Shaping a nanobody against plethodontid modulating factor

This site on plethodontid modulating factor, from Sordariales, poses a mixed chemical problem. A short helix carries an acidic side chain alongside hydrophobic ones, and the neighbouring loop is rich in small residues that offer little beyond their backbone. A binder has to cover the greasy surface while compensating any polar groups it takes away from water.

Target sequence, possibly one domain of the protein: MAKFLALLLTTAAALGLVQAQCPANAVLCGTTIVDTLQCAPEGSLVFITPAGNDPRNCAFHTNEDGLPQGRGAFCCAEGRCFQNGLQASCD

Starting nanobody: EVQLVESGGGLVQPGGSLRLSCAASGRTFSITYYGWFRQAPGQEREFVALIKSDGSKTDYSDSAKGRFTISRDNAKNTVYLQMNSLKPEDTGVYFCAARDDSVPDGDYWGQGTQVTVSS

Here is the predicted structure of the unmutated complex.
């Protein structure tokens, strides 16, 4: 799932489409958002992350516009947010 | 408890500049981050810029990069947003935010200052 999603996003970029935001209606780990897809700045996640947690260890729902939301966000232990396609879980 | 008061908003022509200020008071010693957000009518609040309280890190939205600068004056306990090359799309209410990472509900928000970019 993650490789298929990454391939689709790569294909869209190769067709000259400008990717400005994350996939819509998804659950994405902070590492996926900031490091893998680079679809939102880390600073945008700080204020929607439960306090005391590193955004990279948390998972965020994205809305219809692909914007990460604080509602429903959950945080995992360090290094334990796992991305599988458009879904995320703690391991 | 932390209080945040924004100032410096107003009406400006496209291409103009404004400098927003956010005066922080109260128990500010544990604040880890300050930020600026904005909200246009009918839209969700949007991240603009973030600064760590010690000044070691800043971050910007794509729309702010190259035009806006966040900074902090430790002596005045004040955070600034310098906004240059303003566009009509920058119109909205700008909110200052502060985060205390030591407590679960450690987010504080100002009441906002209106910025209008119009001919």
């Amino acid at each position: 799932m993650a490789k298929f999603l990454a391939l689709l996003l790569t294909t869209a970029a190769a067709l000259g489409l400008v990717q400005a935001q994350c996939p819509a209606n998804a659950v994405l780990c902070g590492t996926t958002i900031v490091d893998t897809l680079q679809c939102a700045p880390e600073g945008s996640l700080v204020f929607i992350t439960p306090a005391g947690n590193d955004p990279r260890n948390c998972a965020f729902h994205t809305n219809e516009d692909g914007l990460p939301q604080g509602r429903g966000a959950f945080c995992c232990a360090e290094g334990r947010c796992f991305q599988n396609g458009l879904q995320a879980s703690c391991d | 408890e932390v209080q945040l008061v924004e100032s410096g908003g107003g009406l400006v022509q496209p291409g103009g500049s404004l400098r927003l200020s956010c005066a922080a008071s109260g128990r500010t010693f544990s604040i880890t981050y300050y930020g600026w957000f904005r909200q246009a009518p009918g839209q969700e609040r949007e991240f603009v810029a973030l600064i760590k309280s010690d000044g070691s890190k800043t971050d910007y939205s794509d729309s702010a990069k190259g035009r806006f600068t966040i900074s902090r004056d430790n002596a005045k306990n004040t955070v600034y947003l310098q906004m240059n090359s303003l566009k009509p799309e920058d119109t909205g209410v700008y909110f200052c935010a502060a985060r205390d990472d030591s407590v679960p509900d450690g987010d504080y928000w100002g009441q906002g200052t209106q910025v209008t970019v119009s001919s």

All structures and binding effects described here were predicted by computation, not measured in a laboratory. Numbering is sequential along each chain rather than by an antibody scheme, and residues belong to the nanobody unless marked as the target's.

At the start, Y33 in CDR1, L50 in CDR2, A97 in CDR3 and framework F37 gathered around target V46 and F47. The nanobody's own F47, also in the framework, lay against target P41, G43 and S44. In CDR2, K57 formed a salt bridge with target E42, and D59 hydrogen-bonded to the helix backbone. In CDR3, R99 bonded to the backbone of target V46 and T49, and D101 to that of target G52.

The first candidate combined L50T with P104W in CDR3 and was predicted to improve binding, becoming the running best. The smaller threonine kept target G43 and F47 but let go of target V46, while tryptophan, like proline, only grazed target A51. D59 gained packing on target P41, although both it and K57 lost their bonds to target E42. These contacts did not readily explain the gain.

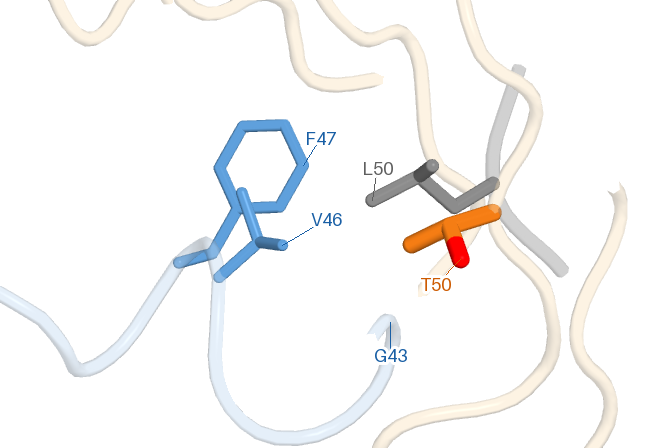
L50T beside target G43, V46 and F47, with the old side chain gray, the new one orange and target residues blue. Throughout, dashed lines are the polar contacts of just the one model drawn; a bond that most other predictions lack is treated as absent in the text.

A97G with R99K was predicted to impair binding. Glycine removed the methyl group that had rested on target F47. Lysine preserved the backbone bonds to target V46 and T49 but no longer touched target A51, and D101 lost its bond to target G52. Either thinner packing or a looser hold on the loop could have been responsible.

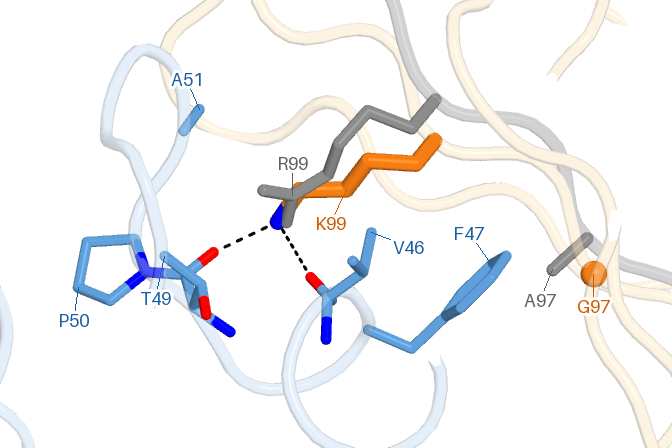
R99K and A97G with target V46, F47, T49 and A51.

Pairing Y33F with D100T in CDR3 left predicted binding about the same, and neither was kept. Phenylalanine covered target V46 and F47 as tyrosine had, suggesting that the hydroxyl mattered little here, and position 100 made no stable contact. D107 gained packing on target F47, while contacts with target P41, A51 and G52 were lost.

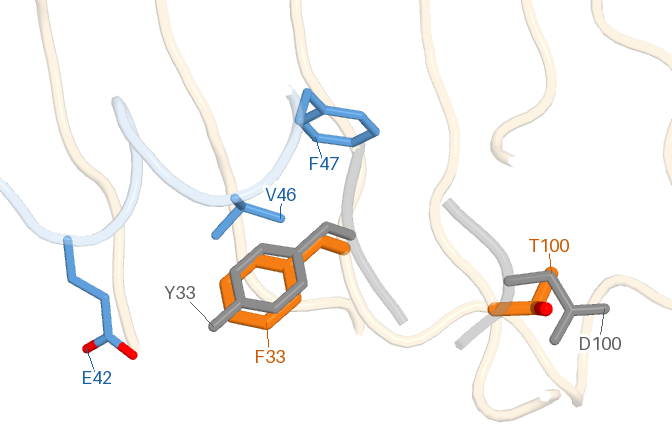
Y33F and D100T with target E42, V46 and F47.

Y33L and D101N together were predicted to impair binding severely. Leucine still met target V46 and F47, and asparagine kept the backbone bond to target G52 but stopped packing against it. Losing an aromatic ring or a negative charge may have mattered, though the contact changes looked too modest for the drop.

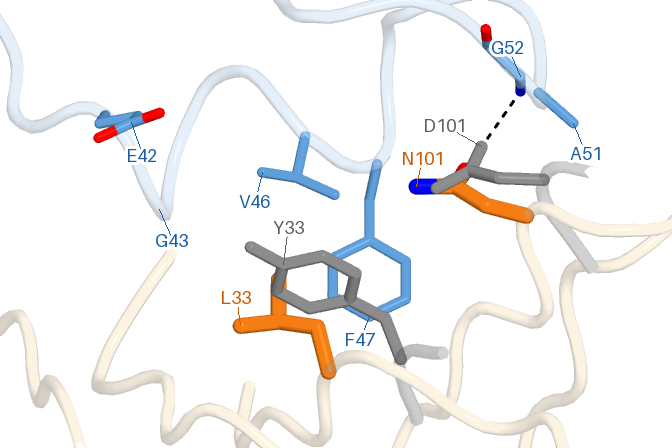
Y33L and D101N with target V46, F47, A51 and G52.

The CDR1 mutations Y33I and Y34R were predicted to impair binding. Isoleucine retained the packing on target V46 and F47, arginine gave up Y34's glancing contact with the latter, and D107 came to rest against that same ring. The cost may have lain in how CDR1 was supported, which the contacts did not reveal.

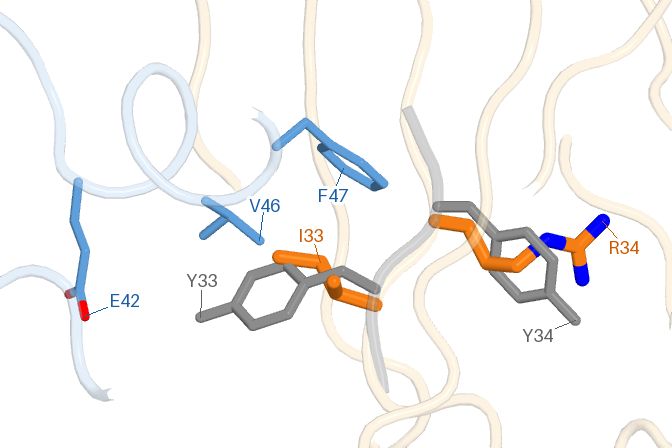
Y33I and Y34R with target E42, V46 and F47.

Next came the reversion T50L with R99K, a pair predicted to impair binding greatly. Leucine recovered target V46, but lysine, despite keeping the backbone bonds, lost arginine's packing on target V46 and A51. D59 also stopped packing against target P41 and G43, so the fit seemed to loosen at both ends of the helix.

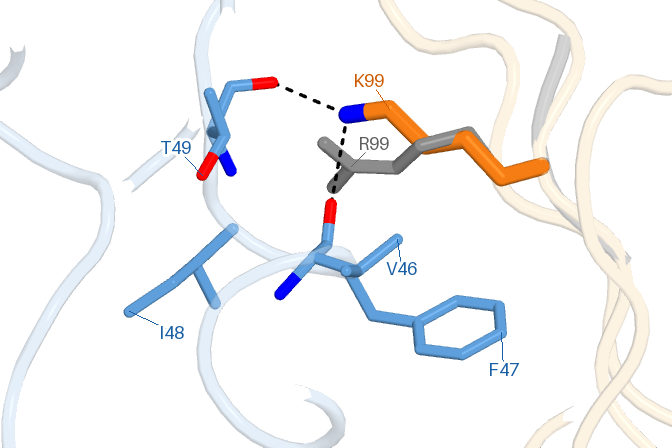
R99K near target V46, F47, I48 and T49, with the old binder laid onto the new pose.

With Y33G and T50F, predicted binding was essentially unchanged, and the running best stood. Glycine left position 33 barely reaching the target, while the new phenylalanine spanned target G43, V46 and F47. One ring plausibly stood in for the other, covering the same hydrophobic patch from a different loop.

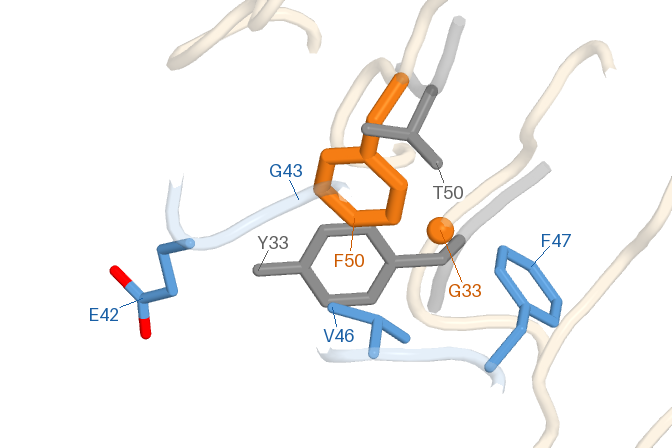
T50F and Y33G with target G43, V46 and F47.

A candidate carrying F29V in CDR1, T50V and D107N in CDR3 was predicted to impair binding sharply. Valine at 50 lost target F47, while N107 bonded to that residue's backbone. K57 regained its salt bridge, but D59 and R99 each lost some packing. Position 29 had no steady target contact, so any harm there was probably indirect, perhaps through the packing beneath CDR1.

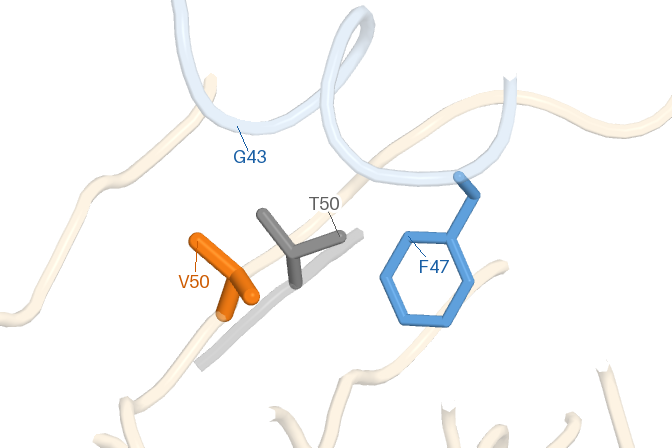
T50V beside target G43 and F47.

The reversion W104P, together with D107N, was predicted to improve binding, and both were carried forward. Proline made no lasting contact, so the tryptophan had evidently been dispensable. Where D107 had merely brushed target F47, N107 bonded to the backbone of target T49, and R99 added backbone bonds to target P50 and N53. An amide can donate a hydrogen bond to a carbonyl, as a carboxylate cannot, which may explain the gain.

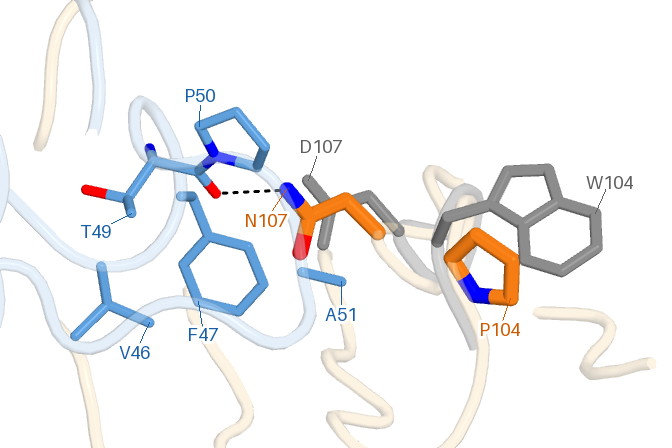
D107N and W104P with target F47, T49, P50 and A51.

Against this new running best, Y34S with V103P in CDR3 was predicted to impair binding. Position 34 still only skimmed target F47, proline lost valine's faint contact with target A51, and D101 ceased packing on target G52. Proline may have constrained CDR3 unfavourably, or serine may have removed internal support.

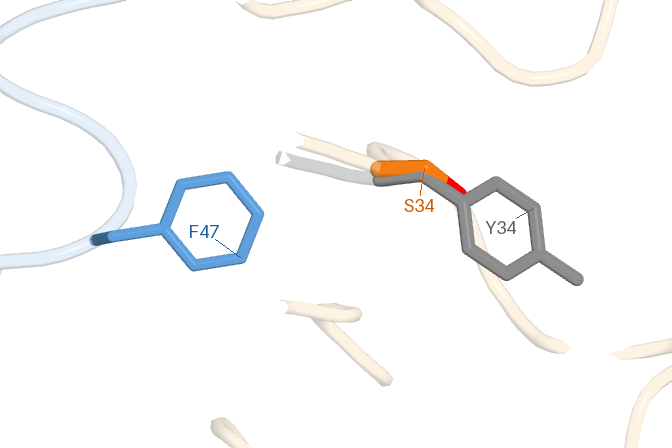
Y34S beside target F47.

T50V with R99K made no appreciable difference to predicted binding and was not retained. Valine touched only target G43, and lysine lost arginine's contacts with target P50, A51 and N53. Meanwhile D59 gained a backbone bond to target E42, and N107 moved its bond from target T49 to target F47. These adjustments may have compensated, so lysine was tolerable in at least this setting.

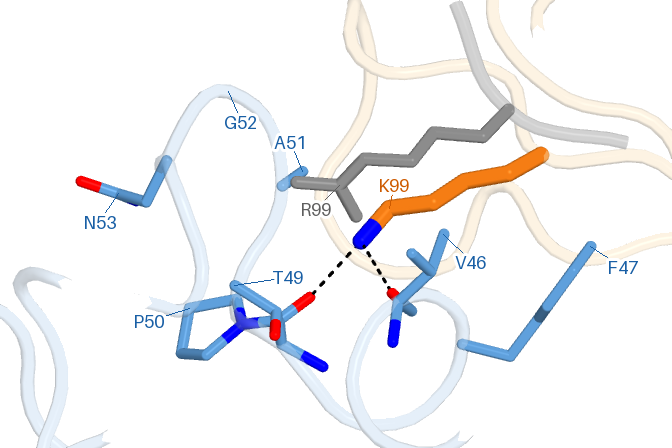
R99K with target V46, F47 and the loop from T49 to N53.

When Y33F accompanied R99K instead, the pair was predicted to impair binding heavily. Phenylalanine kept tyrosine's packing, lysine again lost the outer loop contacts, and N107 shifted as before. This time D59 gained no bond, and framework W109 came away from target F47. Each mutation had appeared in a neutral candidate, so their effects seemed to depend on their partners.

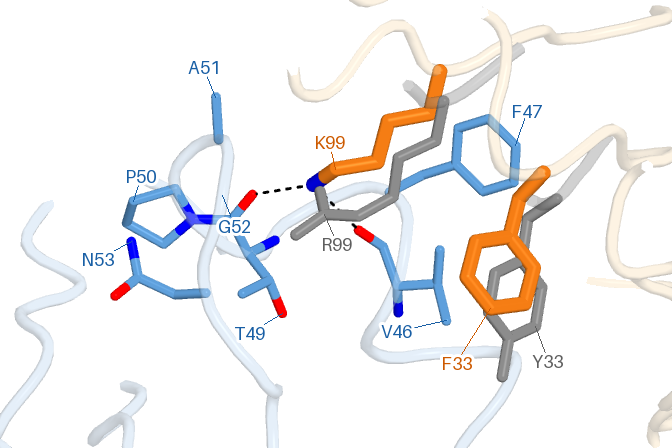
R99K and Y33F with target V46, F47, T49, P50 and N53.

Y33H plus T50L was predicted to impair binding by a wide margin. Histidine held target V46 but lost target F47, while leucine added target V46 and D59 bonded to the backbone of target E42. A smaller, more polar ring may have suited the patch poorly, although leucine's share of the effect could not be separated.

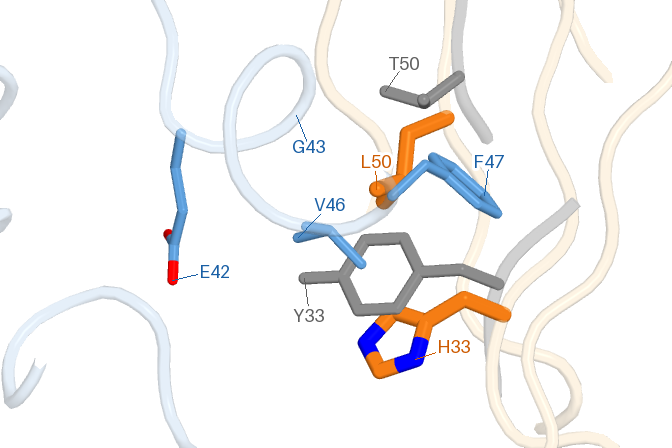
T50L and Y33H with target E42, G43, V46 and F47.

D59N and D100E were predicted to impair binding drastically. The complex could not be modelled reliably, leaving no new contacts to interpret. Previously D100 had scarcely touched target A51, whereas D59 had packed on target P41 and G43 and bonded to the latter's backbone. A carboxylate suits the free backbone NH groups at the start of a helix, making D59N the likelier cause.

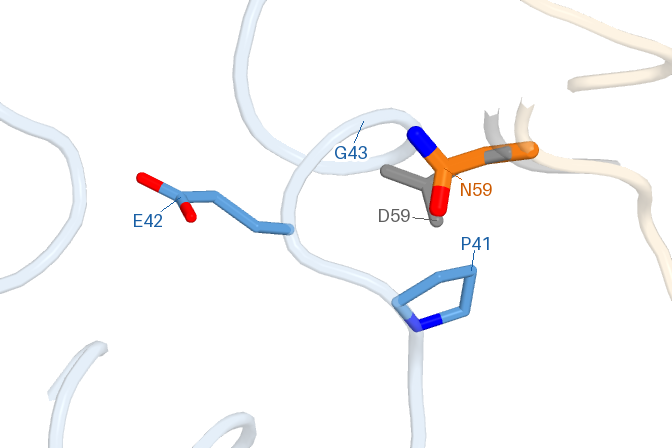
D59N beside target P41, E42 and G43.

The combination of D59Q and N107T was predicted to impair binding strongly. Glutamine kept the bond to target G43 but not the packing there, and threonine exchanged N107's backbone bond for packing on target F47. T50 and R99 lost contacts too. This fitted a preference for aspartate at 59 or asparagine at 107, without distinguishing them.

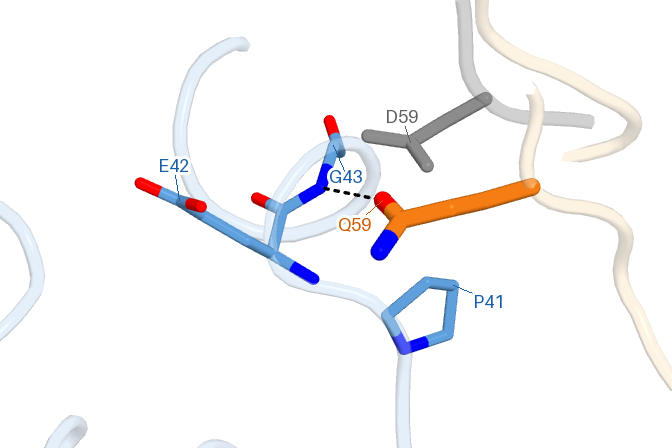
D59Q beside target P41, E42 and G43.

Together, T50N, R99N and N107D were predicted to impair binding profoundly, and no trustworthy pose emerged. Asparagine was probably too short to reproduce R99's reach from target V46 to target N53. The other mutations put a more polar group where T50 had met target F47 and removed the amide that had bonded to target T49.

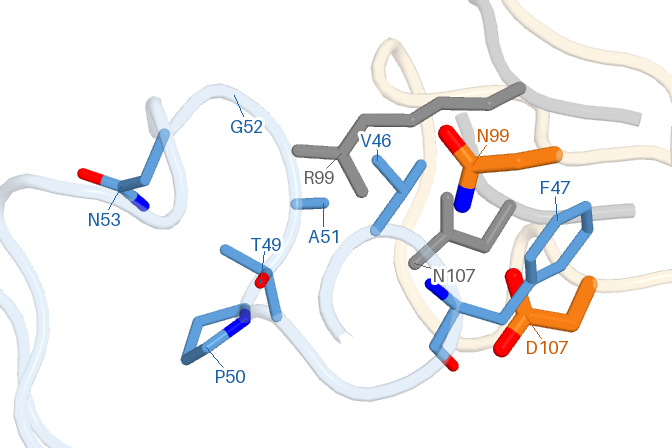
R99N and N107D with target V46, F47, T49, P50 and N53.

T28D in CDR1, with A97G and S102T in CDR3, was predicted to improve binding and gave a new running best. Positions 28 and 102 had no steady target contact before or after. Glycine largely withdrew from target F47, while N107 left target T49 to pack on that phenylalanine and bond to its backbone. R99 lost target A51 and N53. Removing the methyl may have let CDR3 settle differently, but A97G had also appeared in a losing pair, and no single mutation could be credited.

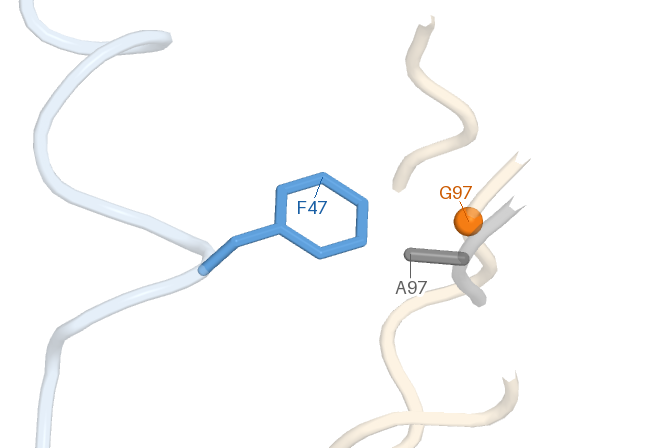
A97G beside target F47.

R99W with N107P was predicted to impair binding severely. Both new residues kept the hydrophobic packing, but neither bonded to the target's backbone. D59 and the nanobody's F47 also lost target G43, although Y33 gained contacts with target E42 and G43. Covering the patch was apparently insufficient without the backbone bonds around it.

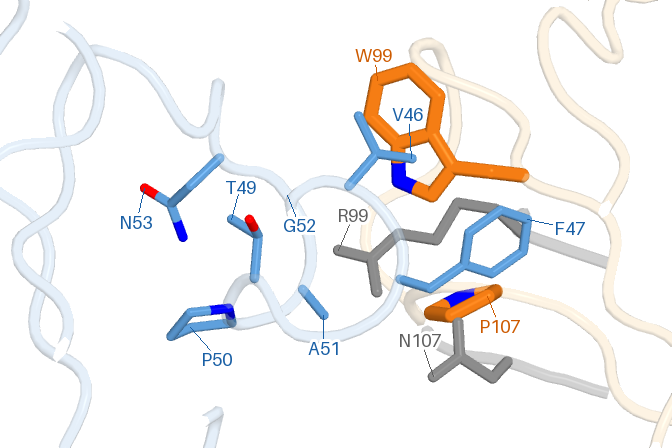
R99W and N107P with target V46, F47, T49 and P50.

The best design overall carried T28D, L50T, A97G, S102T and D107N relative to the start. It was predicted to bind far better than the starting nanobody, with a confidently modelled interface.

Final nanobody: EVQLVESGGGLVQPGGSLRLSCAASGRDFSITYYGWFRQAPGQEREFVATIKSDGSKTDYSDSAKGRFTISRDNAKNTVYLQMNSLKPEDTGVYFCGARDDTVPDGNYWGQGTQVTVSS

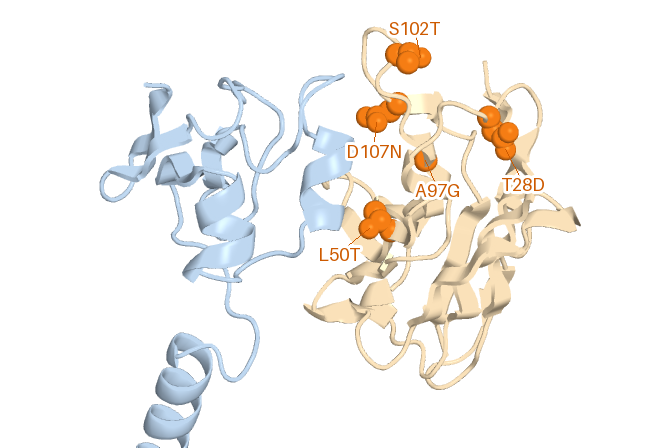
The whole final complex, with the target pale blue, the binder pale orange and side chains that differ from the start as orange spheres.

The predictions favoured a hydrophobic enclosure for target V46 and F47, edged with side chains that hydrogen-bond to the target's backbone. Y33, F37, T50 and W109 formed the enclosure, and the nanobody's F47 covered the start of the helix. Tyrosine at 33 with a compact threonine at 50 did well, though glycine paired with phenylalanine did comparably. Around the edge, the preferred groups were a short carboxylate at 59, arginine's long, multiply donating side chain at 99, a neutral amide at 107 and aspartate at 101 against target G52. K57 and framework K65 added polar contacts with target E42 and Q19, respectively.

Because mutations always came in groups, the cautions are inferences. The predictions disfavoured neutralising D59, putting asparagine or tryptophan at 99, restoring leucine at 50, and placing leucine, isoleucine or histidine at 33. Lysine at 99 was an unreliable substitute, and hydrophobic packing did not make up for lost backbone hydrogen bonds in predicted binding.